# Minibinder design review: a DUF1828 domain-containing protein

The target was a DUF1828 domain-containing protein from Agrilactobacillus fermenti.

Target sequence, possibly a single domain: MKTVTNRRNSLGRLQHEYQKVDPQMFAFDVDTAICTLRSHQTIYLSLSGRRASLTDAGYTLSSFEYSMFDETQKQLLTEVLNQTGVEMDPDYEFHKDTQLDEIDQELENMAIVIRMVKQIQYHNDH

Starting binder: SLELPKNTKIPHLSTHKDEDGRSFLRLLFSDADDDSGEYKYALDIYQDGDDMFARKYTREEFEQ

In silico complex, binder last:
């Protein structure tokens, strides 16, 4: 599918044709396949004012699963969080506040973290 | 104001810049029962100050 360019040539005309909207949340699946294992994760995008945020809503990693990570695995998770800038809250929700023009990059960062977690989970399940 | 679907499946999302260099988010939607993989409409979303603005495009509008 080709990206459609805006046919308008001025900000005024663009603003005239756009309608104001309230804050919104959208859900979509991100491909988090690891090796030969198919995997997807629902990610929620919230848009409000100047802000955008991404979250997995805590559906990737439970506190019980995290408690089963060994020290090396916990260190790997911490390192990937630091490298990507993705945040993990105390309930193991992965999230990131971002800007509208950075959403594509931050979705990739989220996918990197989630794939690391799923690799660890897969390893631990045998 | 334009009412947008809440918590609706988004088969594709991408960021773009307009002719003036302003970024906007394009969300592509398909019908829930459509297995073709083709989108039916798009929403272009801009953020300006504390407000958001959106316009809905049908697939036919893109062909003009």
């Amino acid at each position: 599918m080709k990206t459609v360019t805006n046919r308008r040539n001025s900000l005024g005309r663009l603003q005239h044709e756009y309608q104001k909207v309230d804050p919104q949340m959208f859900a979509f699946d991100v491909d988090t396949a690891i090796c030969t294992l198919r995997s997807h994760q629902t990610i929620y995008l919230s848009l409000s004012g100047r802000r955008a945020s991404l979250t997995d809503a805590g559906y990737t990693l439970s506190s019980f699963e995290y408690s089963m990570f060994d020290e090396t695995q916990k260190q790997l998770l911490t390192e990937v969080l630091n490298q990507t800038g993705v945040e993990m809250d105390p309930d193991y929700e992965f999230h990131k506040d971002t800007q509208l023009d950075e959403i594509d990059q931050e979705l990739e960062n989220m996918a990197i973290v989630i794939r690391m977690v799923k690799q660890i989970q897969y390893h631990n399940d045998h | 104001s334009l009412e947008l679907p809440k918590n609706t499946k988004i088969p594709h999302l991408s960021t773009h810049k307009d002719e003036d260099g302003r970024s906007f988010l394009r969300l592509l939607f398909s019908d829930a029962d459509d297995d073709s993989g083709e989108y039916k409409y798009a929403l272009d979303i801009y953020q300006d100050g504390d407000d958001m603005f959106a316009r809905k495009y049908t697939r036919e509008e893109f062909e003009q």

Every structure and binding effect described here was predicted by computation, and none was measured.

## Binder strands 3 and 4

With the binder swap Q47->D, predicted binding deteriorated versus the starting design. Binder Q47, on strand 3, had hydrogen-bonded to the backbone of target G49 and R51 and lain against target G49, R50 and L100. The shorter, charged aspartate probably could not replace those bonds, although the mutant could not be placed reliably enough to tell.

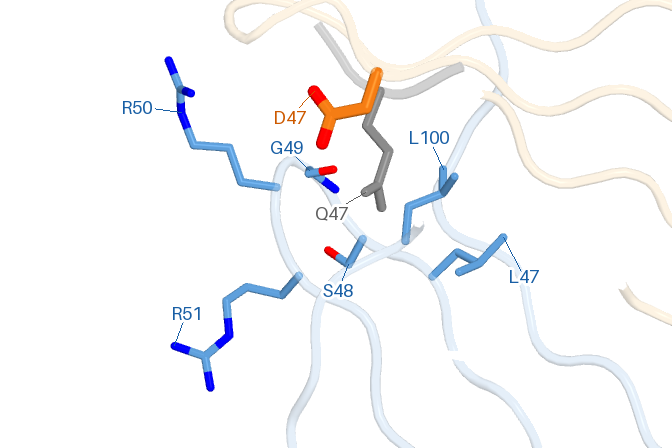
Q47->D laid onto the earlier pose near target G49, R50, R51 and L100, with the old side chain gray, the new one orange and target residues blue. The close-ups each come from a single predicted structure, whose polar contacts are dashed; the text goes by what most predictions agree on, which may be fewer bonds.

M52->F/F53->V was predicted to strengthen binding. On strand 4, F52 kept the methionine's backbone bond to target V21 and its packing with V21 and L47, while exchanging target P23 and S48 for G49 through A52 and L100. Binder V53 still touched target Y18 and Q19, but no longer K20. The aromatic ring at 52 plausibly filled this partly hydrophobic site better, taking over packing from binder Q47, though neither swap was tested alone. This mutant became the template, the best design so far and the base for further swaps.

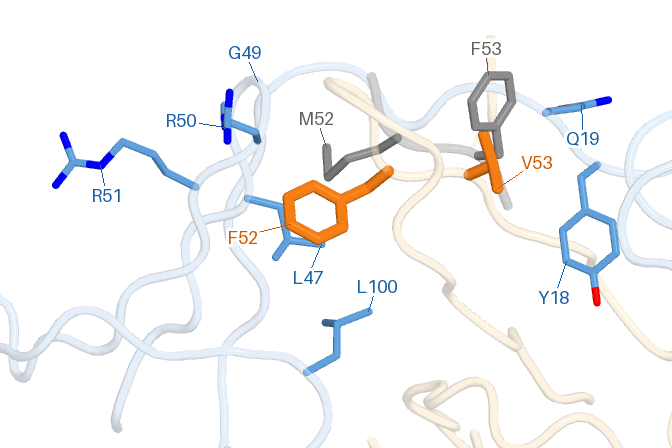
M52->F/F53->V among target Y18, Q19, L47, R50 and L100.

## The binder's N-terminal loop and strands 1 to 3

In the models, N7->Y/R26->T performed better than the template and was carried forward. Neither old residue had held a steady contact in the template. Binder Y7, in the loop, made none either, and T26 on strand 2 only grazed target T3 and R7. Elsewhere, binder D18 settled against target N9 and S10, but the swapped residues' own contacts did not explain the gain.

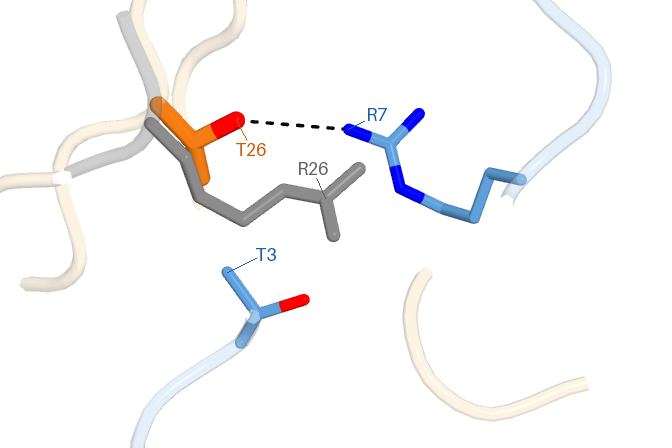
R26->T beside target T3 and R7.

The L28->K/Q47->Y mutant was expected to bind worse than the template. Binder K28 lost the leucine's faint contact with target M1, and Y47 rested against target R50 where glutamine had bonded to its backbone. Binder D18 and E19 also lost contacts with target N9 and S10. Packing may have been a poor substitute for the hydrogen bond, but K28 could have contributed.

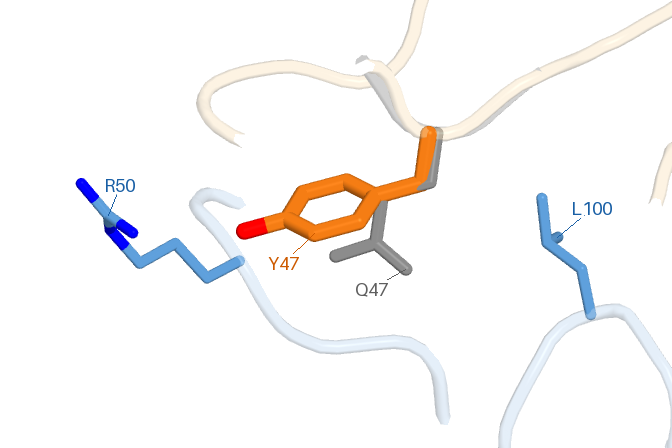
Q47->Y beside target R50 and L100.

The modelled interaction benefited from P11->L, which joined the template. Neither side chain at this strand 1 position touched the target steadily. Nearby, however, binder P5 and T8 gained backbone hydrogen bonds to target Q24 and A27, respectively. Proline restricts the backbone and lacks an amide hydrogen, so removing it may have let the preceding segment pair better with the target's strand.

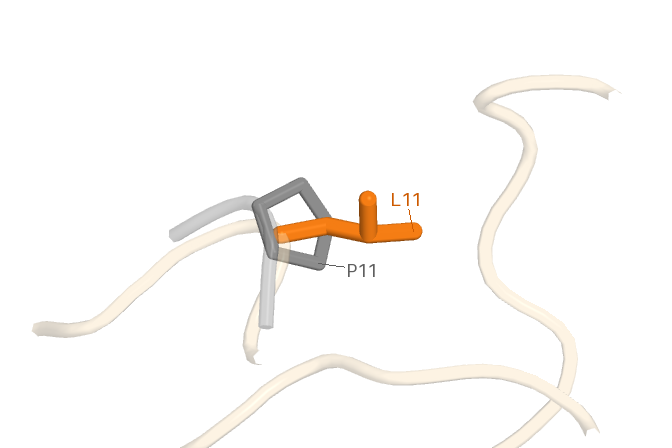
P11->L, with no target residue close enough to be drawn.

## Around target K20, R50 and R7

With Y39->L/D51->I, computed binding deteriorated sharply versus the template. Binder I51 still lay against target K20 but could not form the aspartate's salt bridge, and L39, in a loop, lost the tyrosine's slight contact with target M1. The pose shifted, and the backbone bonds from binder P5 and T8 disappeared. Losing the charge pair was a plausible cost, though it could not be separated from the loop swap.

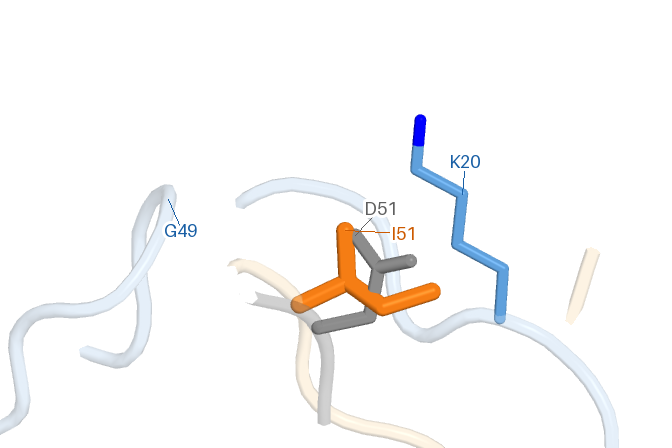
D51->I beside target K20 and G49.

D50->E/Y57->Q was predicted to leave binding about unchanged, so the template stayed. Binder E50 preserved the loop's salt bridge with target R50 and added a backbone bond to it, while Q57 gave up only marginal contacts with target R7 and Y18. Either acid seemed able to reach the flexible arginine, unless the two swaps offset each other.

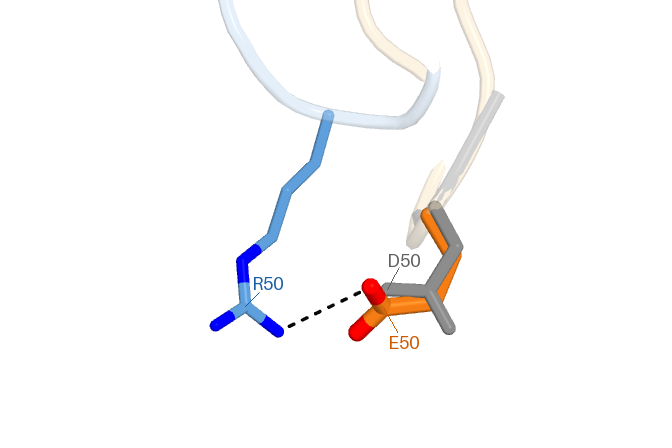
D50->E beside target R50.

D44->Q performed far worse than the template in the prediction. On strand 3, binder D44 had formed a salt bridge with target R7 and a hydrogen bond with target N9. The longer, neutral glutamine lost both and instead bonded to and leaned on target Y18. This single swap suggested that the site needed a negative charge, for which the new polar contact did not compensate.

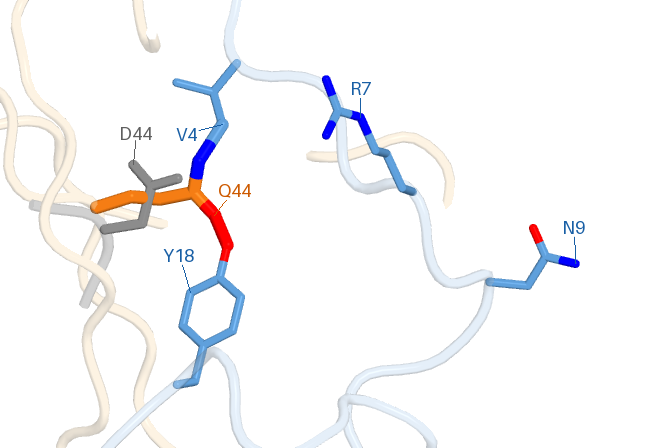
D44->Q among target V4, R7, N9 and Y18.

The K17->E/Q47->L mutant was expected to bind less well than the template. Binder E17 lost the lysine's faint contact with target D101. Binder L47 touched target R50 but had no polar group to bond with its backbone, and binder L13 came away from target I103 and L107. The missing glutamine amide was again a likely cause, although the charge reversal near an acidic residue may also have mattered.

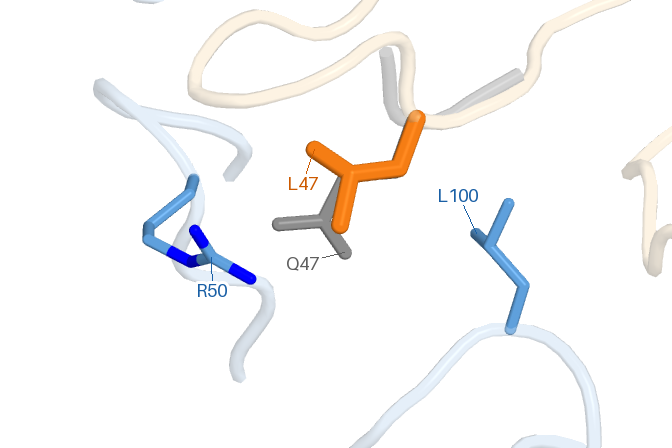
Q47->L beside target R50 and L100.

## The binder's loops and adjoining strands

The computed interaction suffered badly with Y39->W. Binder Y39 had only brushed target M1, and tryptophan found no steady partner. The pose nevertheless shifted, and binder P5 and T8 lost their backbone bonds, as they had in the mutant containing L39. Direct contacts did not explain so large a loss; the tyrosine may have supported the binder's own shape.

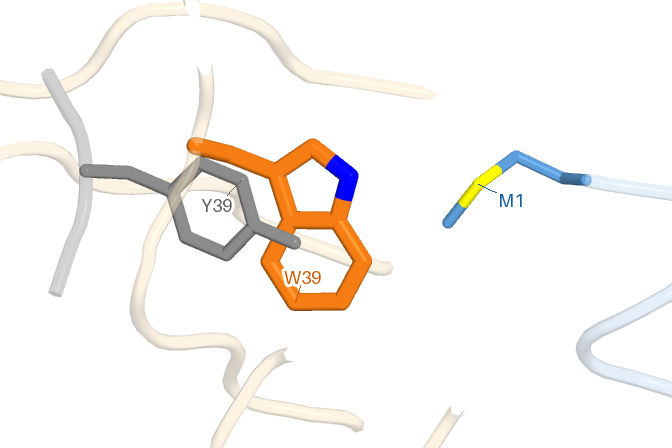
Y39->W near target M1.

With H16->V/V53->F, predicted binding fell far below that of the template. Binder V16 touched target T5 where histidine had grazed target V4. The restored F53 contacted target Q19 and K20 instead of Y18 and Q19, and the backbone bonds from binder L2, P5 and T8 were lost. A ring at 53 may have fitted poorly next to binder F52, but V16 could equally have been responsible.

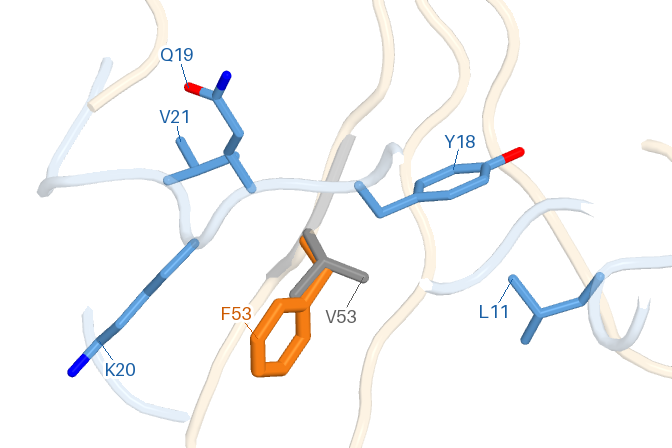
V53->F among target L11, Y18, Q19, K20 and V21.

P5->R/I10->F was predicted to weaken binding relative to the template. Binder F10 reproduced the isoleucine's packing against target F26 and F28 and its backbone bond to target A27. Binder R5, however, lost the proline's backbone bond to target Q24 and gained no stable contact. That hinted at a useful stiffening role for proline in this loop, without excluding a cost from the bulkier F10.

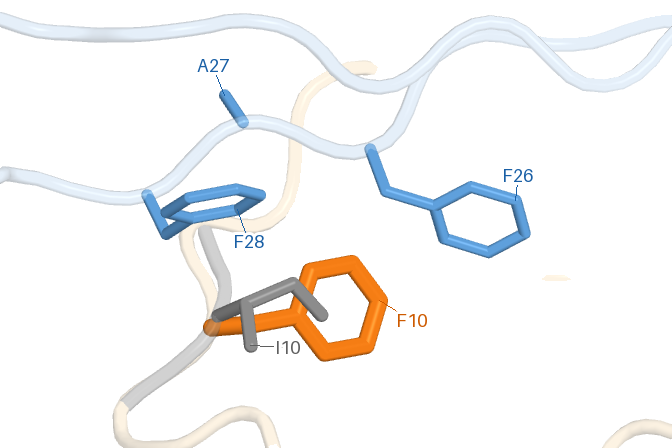
I10->F beside target F26, A27 and F28.

E19->D/F29->L outperformed the template in the models, and both swaps were kept. Binder D19 retained the loop's backbone bond to target N9 and salt bridge with target R13, gave up packing on N9 and S10, and added a salt bridge with target R8. On strand 2, L29 reached target F26, whereas phenylalanine had made no steady contact. Either better charge pairing or the added hydrophobic contact could have produced the gain.

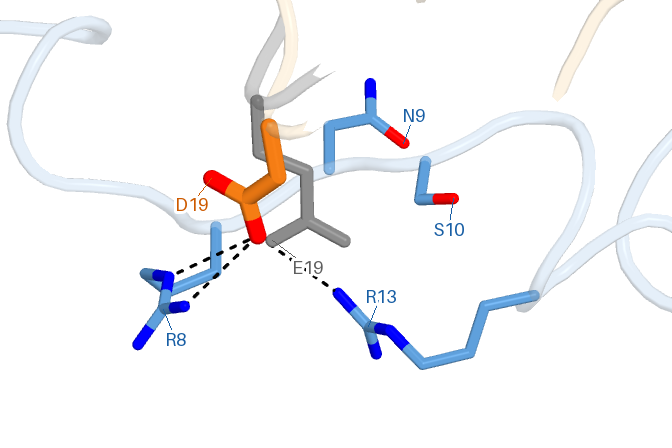
E19->D beside target R8, N9, S10 and R13.

The L2->F mutant was expected to bind far worse than the new template. Binder L2 had formed a backbone-to-backbone hydrogen bond with target K20, while F2 held no lasting contact. Binder S1 also left target K20, and binder Y7 left target M25. The larger ring apparently kept the N-terminal loop from lying along the target, so a side-chain swap could cost a backbone bond.

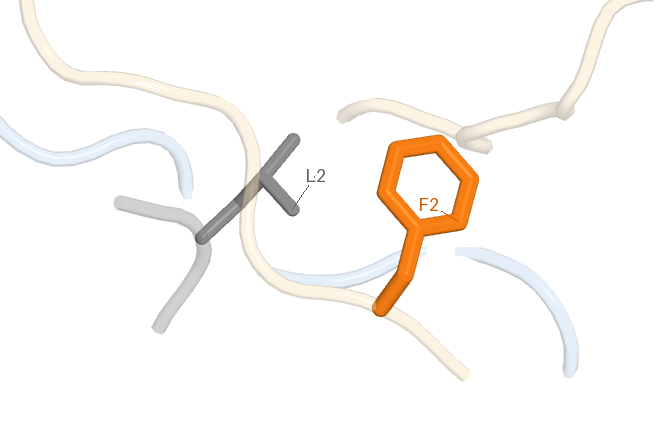
L2->F, with the old binder laid onto the new pose and no target residue close enough to be drawn.

## Around target L100, F26 and Y18

The modelled interaction suffered heavily with L25->F/Q47->E. On strand 2, F25 kept the leucine's contacts with target L100 and I103 and added target L45. Binder E47 lost the bond to the backbone of target R50 and lay against target L100 instead, while binder P5 and T8 lost their backbone bonds. A carboxylate cannot donate a hydrogen bond as an amide can, which may explain the result, though crowding by F25 remained possible.

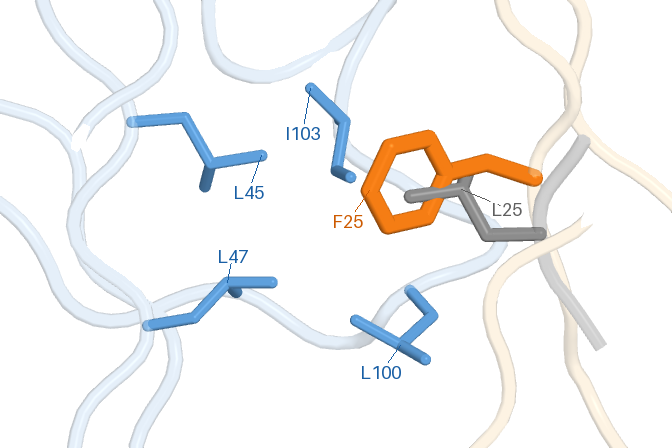
L25->F among target L45, L47, L100 and I103.

With L27->F/D50->Q, computed binding deteriorated greatly versus the template. Binder L27 had rested on target F26, and binder D50 had held target R50 through a salt bridge, a backbone bond and packing. No reliable pose emerged, so the new contacts were unknown. Extra bulk at 27 and the lost charge at 50 were both plausible causes.

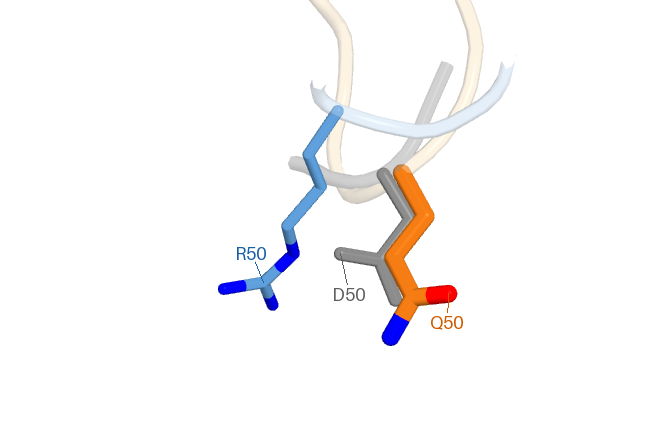
D50->Q beside target R50.

V53->L was predicted to leave binding much the same and was not adopted. Binder V53 had touched target Y18 and Q19, whereas leucine touched target L11, Y18 and K20. This strand 4 position seemed to accept either branched aliphatic side chain, with no clear benefit from the extra reach.

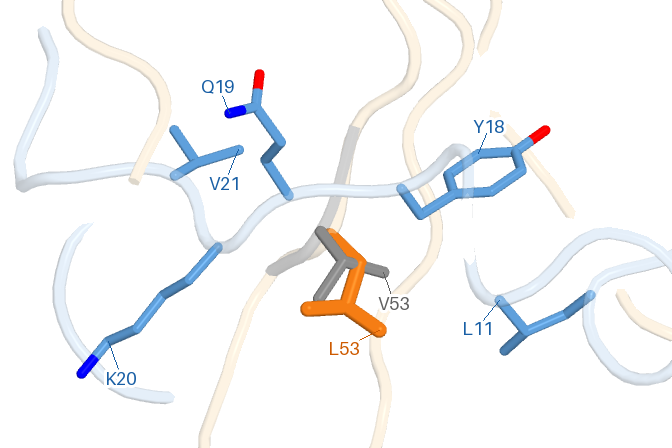
V53->L among target L11, Y18, Q19, K20 and V21.

I10->M/L27->E performed worse than the template in the prediction. The binder adopted a different pose, with M10 against target Y18 and K20 instead of the isoleucine's partners, target F26, A27, F28 and L45. Binder E27 still touched target F26 and formed a salt bridge with target K20. A charge on this hydrophobic face may have encouraged the rearrangement, though the methionine's role was not isolated.

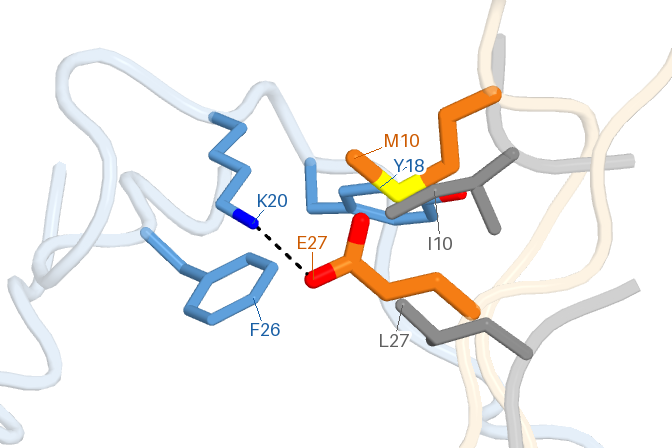
I10->M/L27->E near target Y18, K20 and F26, with the old binder laid onto the new pose.

## The whole interface

The best design carried N7->Y/P11->L/E19->D/R26->T/F29->L/M52->F/F53->V. It was predicted to bind far better than the starting design, and its interface was modelled with confidence.

Final binder: SLELPKYTKILHLSTHKDDDGRSFLTLLLSDADDDSGEYKYALDIYQDGDDFVARKYTREEFEQ

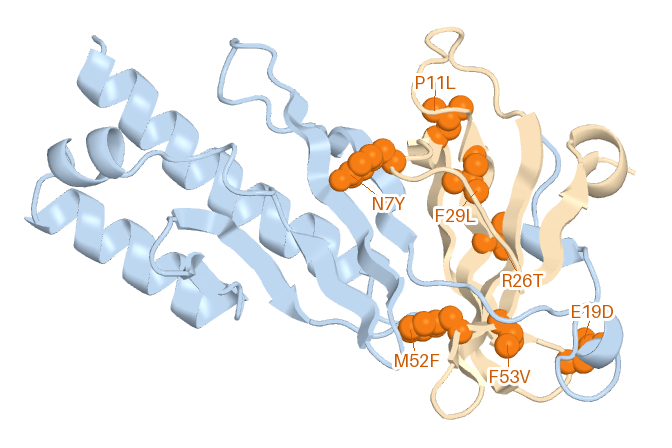
The final complex, with the target pale blue, the binder pale orange and side chains that differ from the start as orange spheres.

The predictions favored a binder that paired its backbone with the target's at two places: strand 4 with target Q19 and V21, and the N-terminal segment with target K20 through A27. The latter did best with binder L2, P5 and leucine rather than proline at 11. The favored hydrophobic face set aliphatic binder residues 10, 27 and 29 against target F26, binder L25 against target L100 and I103, and an aromatic ring at 52 among target V21, L47 and L100. Valine or leucine served at 53. Several of these preferences rested only on paired swaps.

Around that face, the predictions favored acids opposite the target's basic residues: binder D19 for R8 and R13, binder D44 for R7, either acid at 50 for R50, and binder D51 for K20. Binder position 47 did best as glutamine, bonded to the target's backbone. The predictions argued against replacing that amide, neutralizing D44, putting phenylalanine at 2 or changing Y39, despite its slight contact. Less certainly, they disfavored losing the charges at binder 50 and 51, placing a charge at 27, or putting phenylalanine at 10, 25, 27 or 53.